# Designing a minibinder for a MarR family regulator

The surface this binder covers spans helices, loops and a strand of a MarR family transcriptional regulator from Actinomycetota. It mixes nonpolar side chains with acidic residues and arginines.

Target sequence: MAAKTTIRVARVYDEPRAEDGQRILVDRVWPRGFRKNDPRVGRWFKDAAPSRELRSWYDHRPERFDEFVARYKDELASPQGAAALEELRELTRGAKTVTLVTATRDVDGSQAAVLAELLASR

Starting binder, 82 residues with three helices: NDEEDEAEDAATEEEYANPEGLTPEERLTYRLFYRALRPVKRFLRRLRRAGILSEQQTLRLRFIARRIIYRIVRRFVRRLFQ

Predicted complex (target, then binder):
Amino acid sequence: MAAKTTIRVARVYDEPRAEDGQRILVDRVWPRGFRKNDPRVGRWFKDAAPSRELRSWYDHRPERFDEFVARYKDELASPQGAAALEELRELTRGAKTVTLVTATRDVDGSQAAVLAELLASR
Amino acid sequence: NDEEDEAEDAATEEEYANPEGLTPEERLTYRLFYRALRPVKRFLRRLRRAGILSEQQTLRLRFIARRIIYRIVRRFVRRLFQ
């Protein structure tokens, strides 16, 4: 039985730590101020990001977080979303630790937190 | 580590407490929300570092705390603006 991967979340702008393991950027848009090969990103995986419409509606407003989570999980349950989520799981296979990173300042209110919970709950 | 945690928490509070375009009620709500969330997140980080909580348990508890704290702060601020 394969060892379970530890899933963490962090801001992409935070200095990488050894405990981060594999860093995967889960934003749809590349972080402002980053060069293309910036080592803080690691790998860019945008296919599981929330739709532009959902992200714009949510706008990281704390009062919308519960509904954002529900609607985002609905998007991830669609055929396209489920395929993206499975691809993300494949990217993490065999890694001891993966850190999902986002440019969002409120990481715990972002898609990275939702994805991390989904990846960890298997 | 306490100093690092305080610096990160303070920076986050400053960034969210003063966004443009918020009504006075929204501004107070967001400021109090992030300020109240900070010590809870710090406590959870300490429990994780001590091995009492796993990474997954910490993530889940931060998610729960966020919901509860927002609800409490929102209700408190609404009473002030009635």

All structures and outcomes below come from computation, so they are plausible forecasts that no experiment has checked. Each mutant is made from, and compared with, the best design so far, called the template.

## 1. Leu59Asn/Arg66Ala

What follows when binder helix 3 takes Leu59Asn/Arg66Ala?

The pair is expected to hurt badly. In the template, Leu59 rests against target Val9 and Ala116, while Arg66 lies along target Phe65, Asp108 and Gly109 and forms a salt bridge with target Asp106. The mutant cannot be placed reliably on the target. Lost nonpolar contact and charge pairing could both contribute, but their effects cannot be separated.

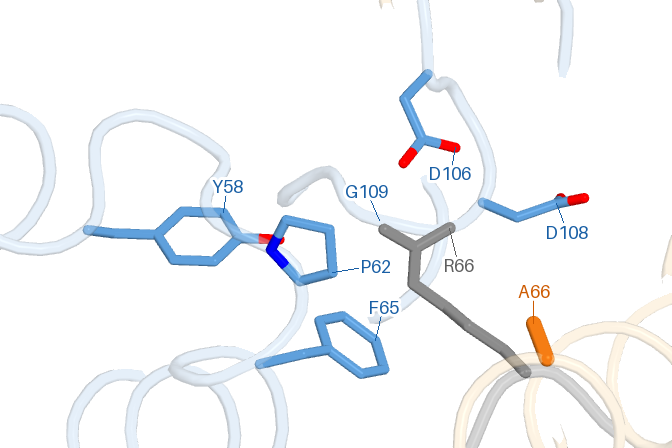
Arg66Ala laid onto the template's pose near target Phe65, Asp106 and Asp108, with the old side chain gray, the new one orange and target residues blue. These views use one predicted model apiece and draw its polar contacts as dashes; the text follows the consensus of the predictions, so the two can differ.

## 2. Glu26Asp/Tyr34Arg

How does the binder fare with Glu26Asp/Tyr34Arg in helix 2?

These substitutions are predicted to hurt. Glu26 pairs with target Arg61, and Tyr34 touches target Pro62 and hydrogen-bonds to target Asp106. Neither replacement holds a lasting contact, and the binder shifts. Aspartate may be too short, and arginine may be a poor stand-in for a flat ring tipped with a hydroxyl.

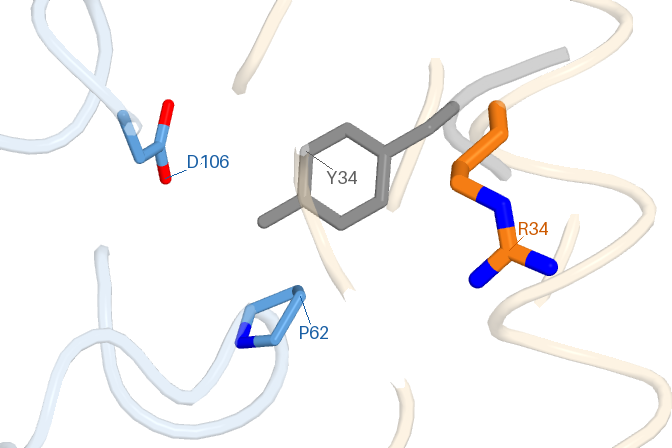
Tyr34Arg beside target Pro62 and Asp106.

## 3. Phe33Tyr/Leu59Gln

What comes of adding polar groups through Phe33Tyr/Leu59Gln?

This is expected to hurt greatly. Tyr33 keeps phenylalanine's contact with target Pro62, but Gln59 only grazes target Val9 and Ala116, where leucine nestled. Binder Tyr34 also lets go of target Asp106, and binder Arg66 of target Phe65. Together with the first mutant, this suggests that position 59 suits a nonpolar side chain, though neither isolates it.

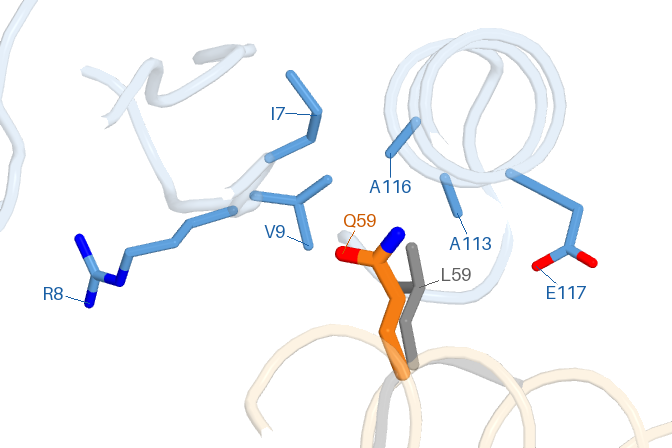
Leu59Gln near target Ile7, Arg8, Val9 and Ala116.

## 4. Glu15Lys/Tyr30Met

Does Glu15Lys/Tyr30Met, in helices 1 and 2, help or hurt?

It is predicted to hurt severely. Glu15 forms a salt bridge with target Arg105, whereas Lys15, positive like the arginine, finds no stable partner. Met30 still touches target Pro62 but lacks tyrosine's hydrogen bond to target Glu63. The bridge from binder Glu26 to target Arg61 also disappears, so several polar losses may add up.

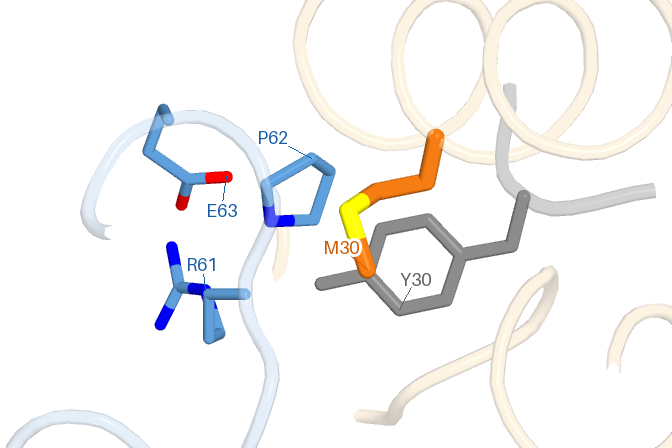
Tyr30Met beside target Arg61, Pro62 and Glu63.

## 5. Glu15Asp/Arg67Asn

What happens when Glu15Asp/Arg67Asn shortens two side chains?

Little change is expected, and the starting design remains the template. Asp15 loses the salt bridge to target Arg105, while Asn67 turns a bridge with target Asp66 into a hydrogen bond. Binder Tyr70 gains a hydrogen bond to target Glu63, which may compensate. Neither bridge appears essential.

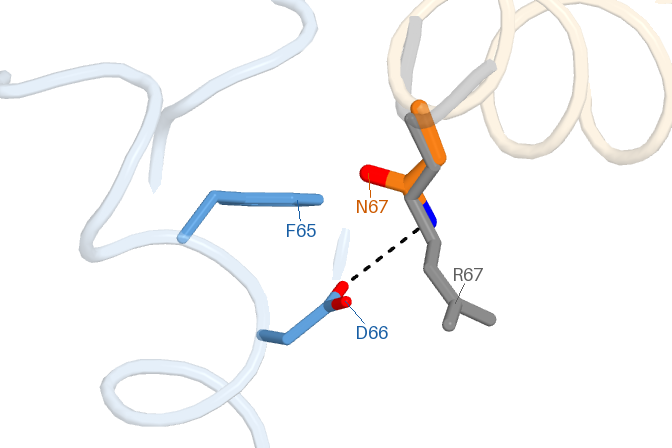
Arg67Asn near target Phe65 and Asp66.

## 6. Glu15Tyr/Phe63Met

Where does Glu15Tyr/Phe63Met leave the design?

The pair is expected to help, and this mutant becomes the template. Tyr15 lies against target Arg105 without the former salt bridge. In helix 3, Met63 keeps phenylalanine's contact with target Phe65 and exchanges target Val69 for Ala113 and Glu117. Flexible methionine may fit between these target helices better than a rigid ring, although either substitution could supply the gain.

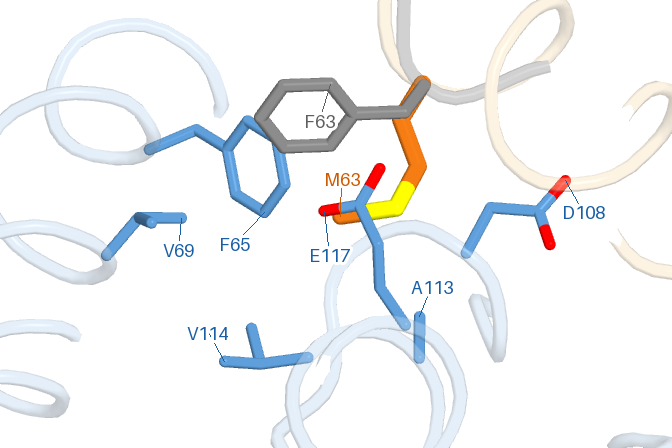
Phe63Met among target Phe65, Val69, Ala113 and Glu117.

## 7. Tyr16Glu/Phe33Met

What is the effect of replacing two rings through Tyr16Glu/Phe33Met?

The prediction is that it helps, so both substitutions are carried forward. Met33 touches target Pro62 as phenylalanine did. Glu16 gives up tyrosine's packing against target Arg105 and Asp106 and puts a negative charge near that aspartate, which is normally unfavorable. Binder Glu20 gains a backbone hydrogen bond with target Arg61, but the contacts do not clearly explain the improvement.

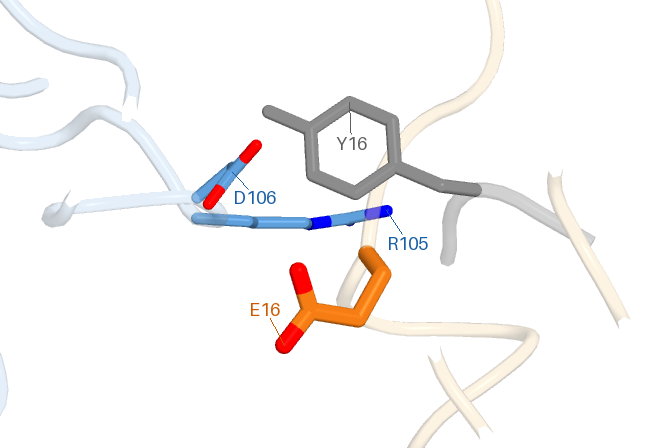
Tyr16Glu near target Arg105 and Asp106, with the old binder laid onto the new pose.

## 8. Glu55Leu/Leu59Arg

How does the design respond to Glu55Leu/Leu59Arg in helix 3?

These substitutions are expected to hurt a great deal. Leu55 still touches target Arg8 but loses glutamate's salt bridge to it and the contact with target Thr6. Arg59 bonds to the backbone of target Ile7 and pairs with target Glu117, yet the binder shifts and its Met63 leaves that glutamate. The new polar bonds apparently cannot repay the disruption.

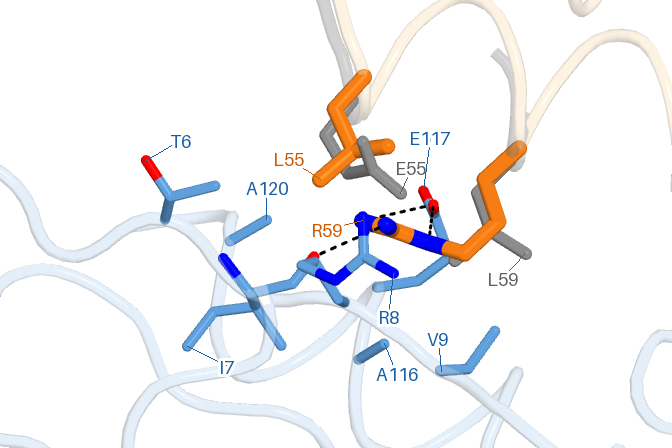
Glu55Leu/Leu59Arg near target Thr6, Ile7, Arg8 and Glu117.

## 9. Glu16Tyr/Glu55Asp

What does exchanging two glutamates through Glu16Tyr/Glu55Asp do?

It is predicted to hurt. Tyr16 removes the like-charge encounter and rests on target His60 and Asp106, while Asp55 preserves the contacts with target Thr6 and Arg8. These local contacts do not explain the decline. The binder does move, and its Glu20 loses the bond with target Arg61, which may contribute.

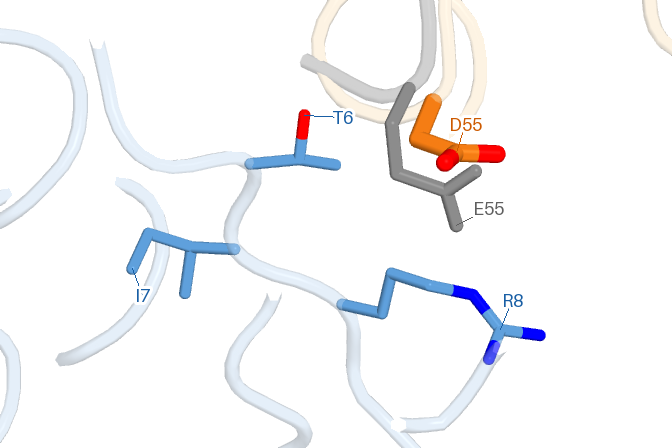
Glu55Asp beside target Thr6, Ile7 and Arg8.

## 10. Tyr30Glu

What does Tyr30Glu do on its own?

This substitution is expected to hurt. Tyr30 covers target Pro62 and hydrogen-bonds to target Glu63, whereas Glu30 does neither and may be repelled by that acid. As the pose changes, binder Met33 leaves target Pro62 and binder Tyr34 loses its hydrogen bond to target Asp106. Tyr30 thus seems to help seat helix 2.

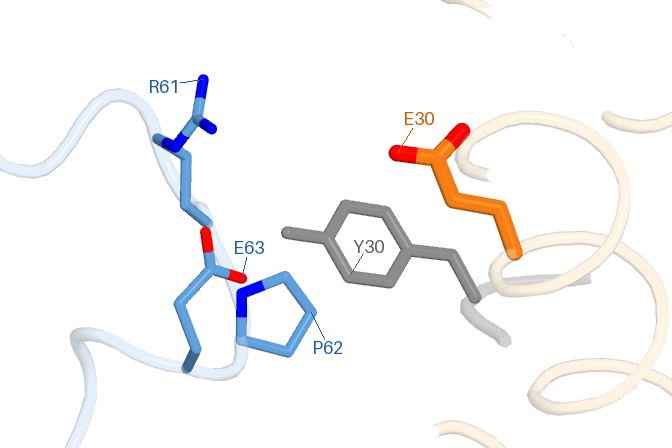
Tyr30Glu near target Arg61, Pro62 and Glu63.

## 11. Pro19Arg

How does Pro19Arg, in the loop after binder helix 1, turn out?

It is expected to help, and it joins the template. Proline simply leans on target Asp59 and Arg61. Arginine forms a salt bridge with target Asp59 and hydrogen-bonds to the backbone of target Asp59 and His60. Its long reach and multiple hydrogen-bond donors probably suit this loop well enough to outweigh the nearby positive charge of target Arg61.

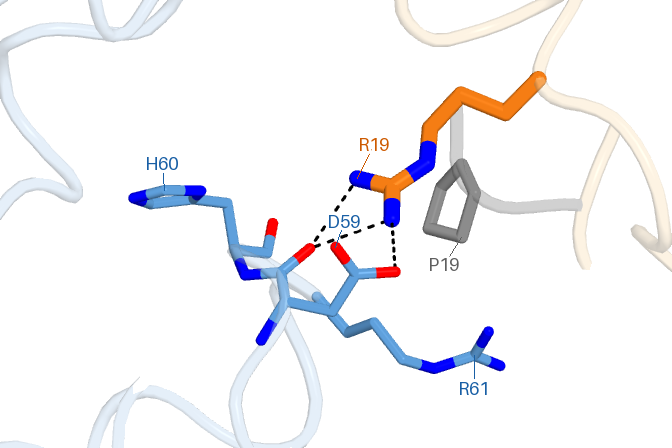
Pro19Arg near target Asp59, His60 and Arg61, with the old binder laid onto the new pose.

## 12. Asp5Gly

What results from Asp5Gly, early in helix 1?

No real difference is predicted, so the template keeps Asp5. Glycine gives up the salt bridge to target Arg17, while another appears between binder Lys41 and target Asp108. The lost bridge may be worth little, or the new one may offset it.

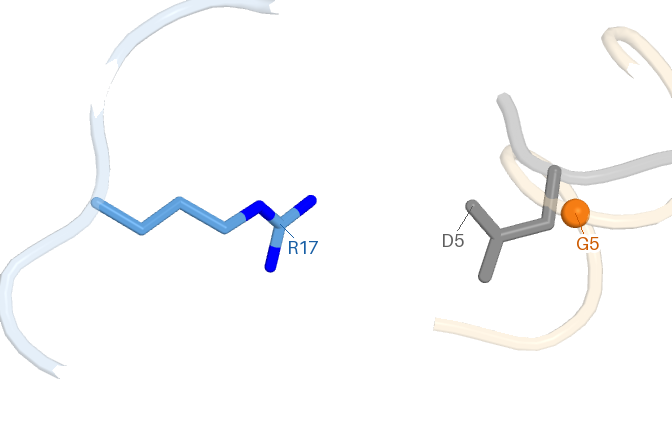
Asp5Gly near target Arg17.

## 13. Asp5Trp/Glu16Val

How does the binder fare when Asp5Trp/Glu16Val makes helix 1 less polar?

The combination is expected to hurt. Trp5 loses the bridge to target Arg17, Val16 removes the charge beside target Asp106, and neither settles against the target. Binder Tyr34 also slips off target Pro62. Since glycine is tolerated at position 5, tryptophan's bulk or valine's poor fit in helices is a likelier cause than the missing bridge.

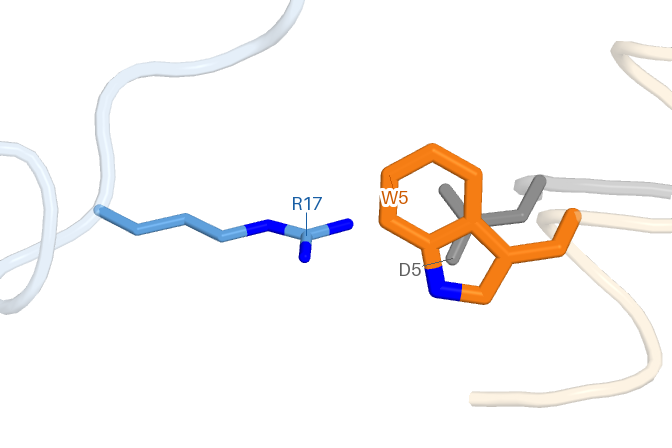
Asp5Trp near target Arg17.

## 14. Met63Arg

What happens when Met63Arg adds a charge to helix 3?

The prediction is that it hurts. Arg63 forms a salt bridge with target Glu117 but loses methionine's packing against target Phe65, Ala113 and Glu117. Binder Arg60 loses its own bridge to that glutamate, and binder Leu59 parts from target Val9. The mutant seems to sacrifice packing merely to trade one bridge for another.

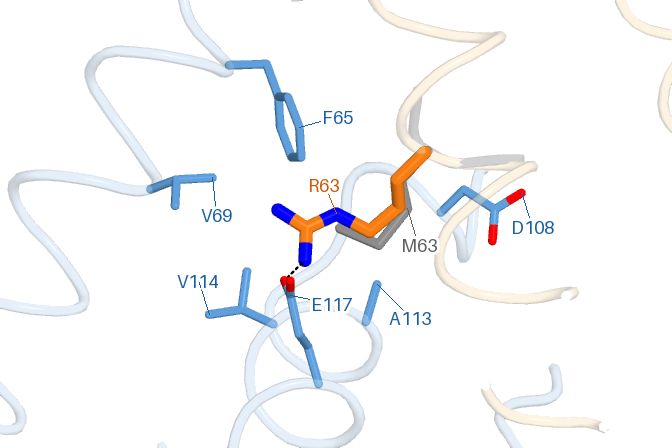
Met63Arg among target Phe65, Ala113 and Glu117.

## 15. Tyr70His

What comes of swapping rings in helix 3 with Tyr70His?

It is expected neither to help nor to hurt, and Tyr70 stays. Histidine lies against target Pro62 and Glu63 just as tyrosine does, suggesting that a smaller ring covers this spot adequately.

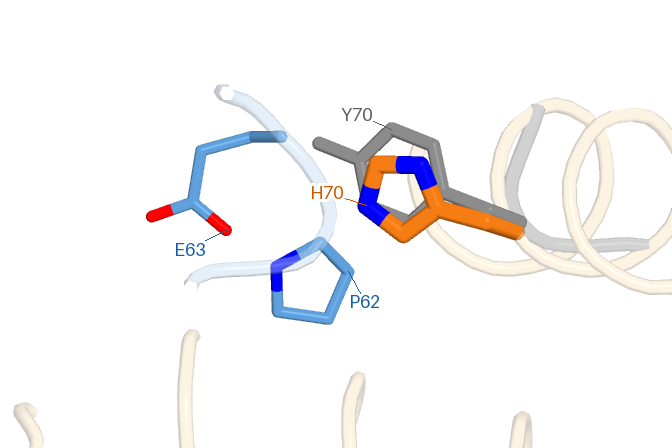
Tyr70His beside target Pro62 and Glu63.

## 16. Arg19Gly/Arg60Tyr

What is the effect of replacing two arginines through Arg19Gly/Arg60Tyr?

This pair is predicted to hurt. Gly19 loses the bonds to target Asp59 and His60, and Tyr60 only brushes target Glu117, where arginine made a salt bridge. The result fits the earlier benefit of Arg19, though either loss may contribute.

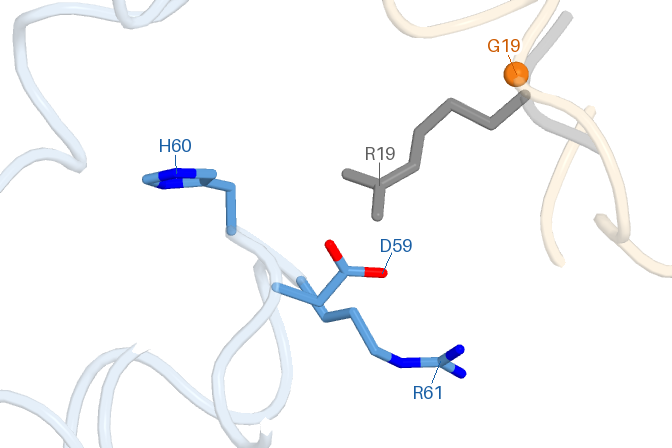
Arg19Gly near target Asp59, His60 and Arg61.

## What this target wants from a binder

The best design is mutant 11, which carries Glu15Tyr/Tyr16Glu/Pro19Arg/Phe33Met/Phe63Met and is predicted to be far better than the start.

Final sequence: NDEEDEAEDAATEEYEANREGLTPEERLTYRLMYRALRPVKRFLRRLRRAGILSEQQTLRLRMIARRIIYRIVRRFVRRLFQ

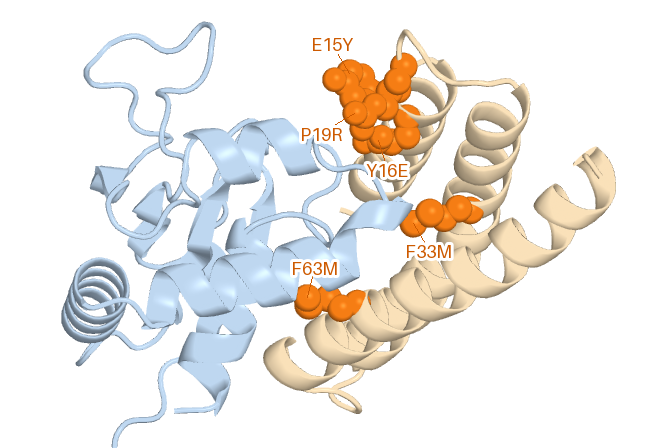
The final complex, with the target pale blue, the binder pale orange and side chains that differ from the start as orange spheres.

The predictions favor nonpolar packing bordered by well-placed polar bonds. On binder helix 2, Tyr30 and Tyr34 cover target Pro62 while hydrogen-bonding to target Glu63 and Asp106. On helix 3, the favored side chains are nonpolar at Leu59, beside target Val9, and at Met63, between target Phe65 and Ala113. Met63 arrives together with Tyr15, and Met33 with Glu16, so those gains belong to the pairs.

Around this packing, binder arginines meet target acids. Arg19 has the clearest support, reaching target Asp59 and the adjoining backbone. The best design also keeps Arg60, Arg66 and Glu55, paired respectively with target Glu117, Asp106 and Arg8, although none is tested alone. Binder positions 5, 67 and 70 appear more forgiving, accepting glycine, asparagine and histidine respectively.

The predictions argue against glutamate at binder position 30, arginine at 63 and, from paired substitutions only, polar side chains at 59 or arginine at 34. They favor a new salt bridge where it leaves the packing of helices 2 and 3 intact.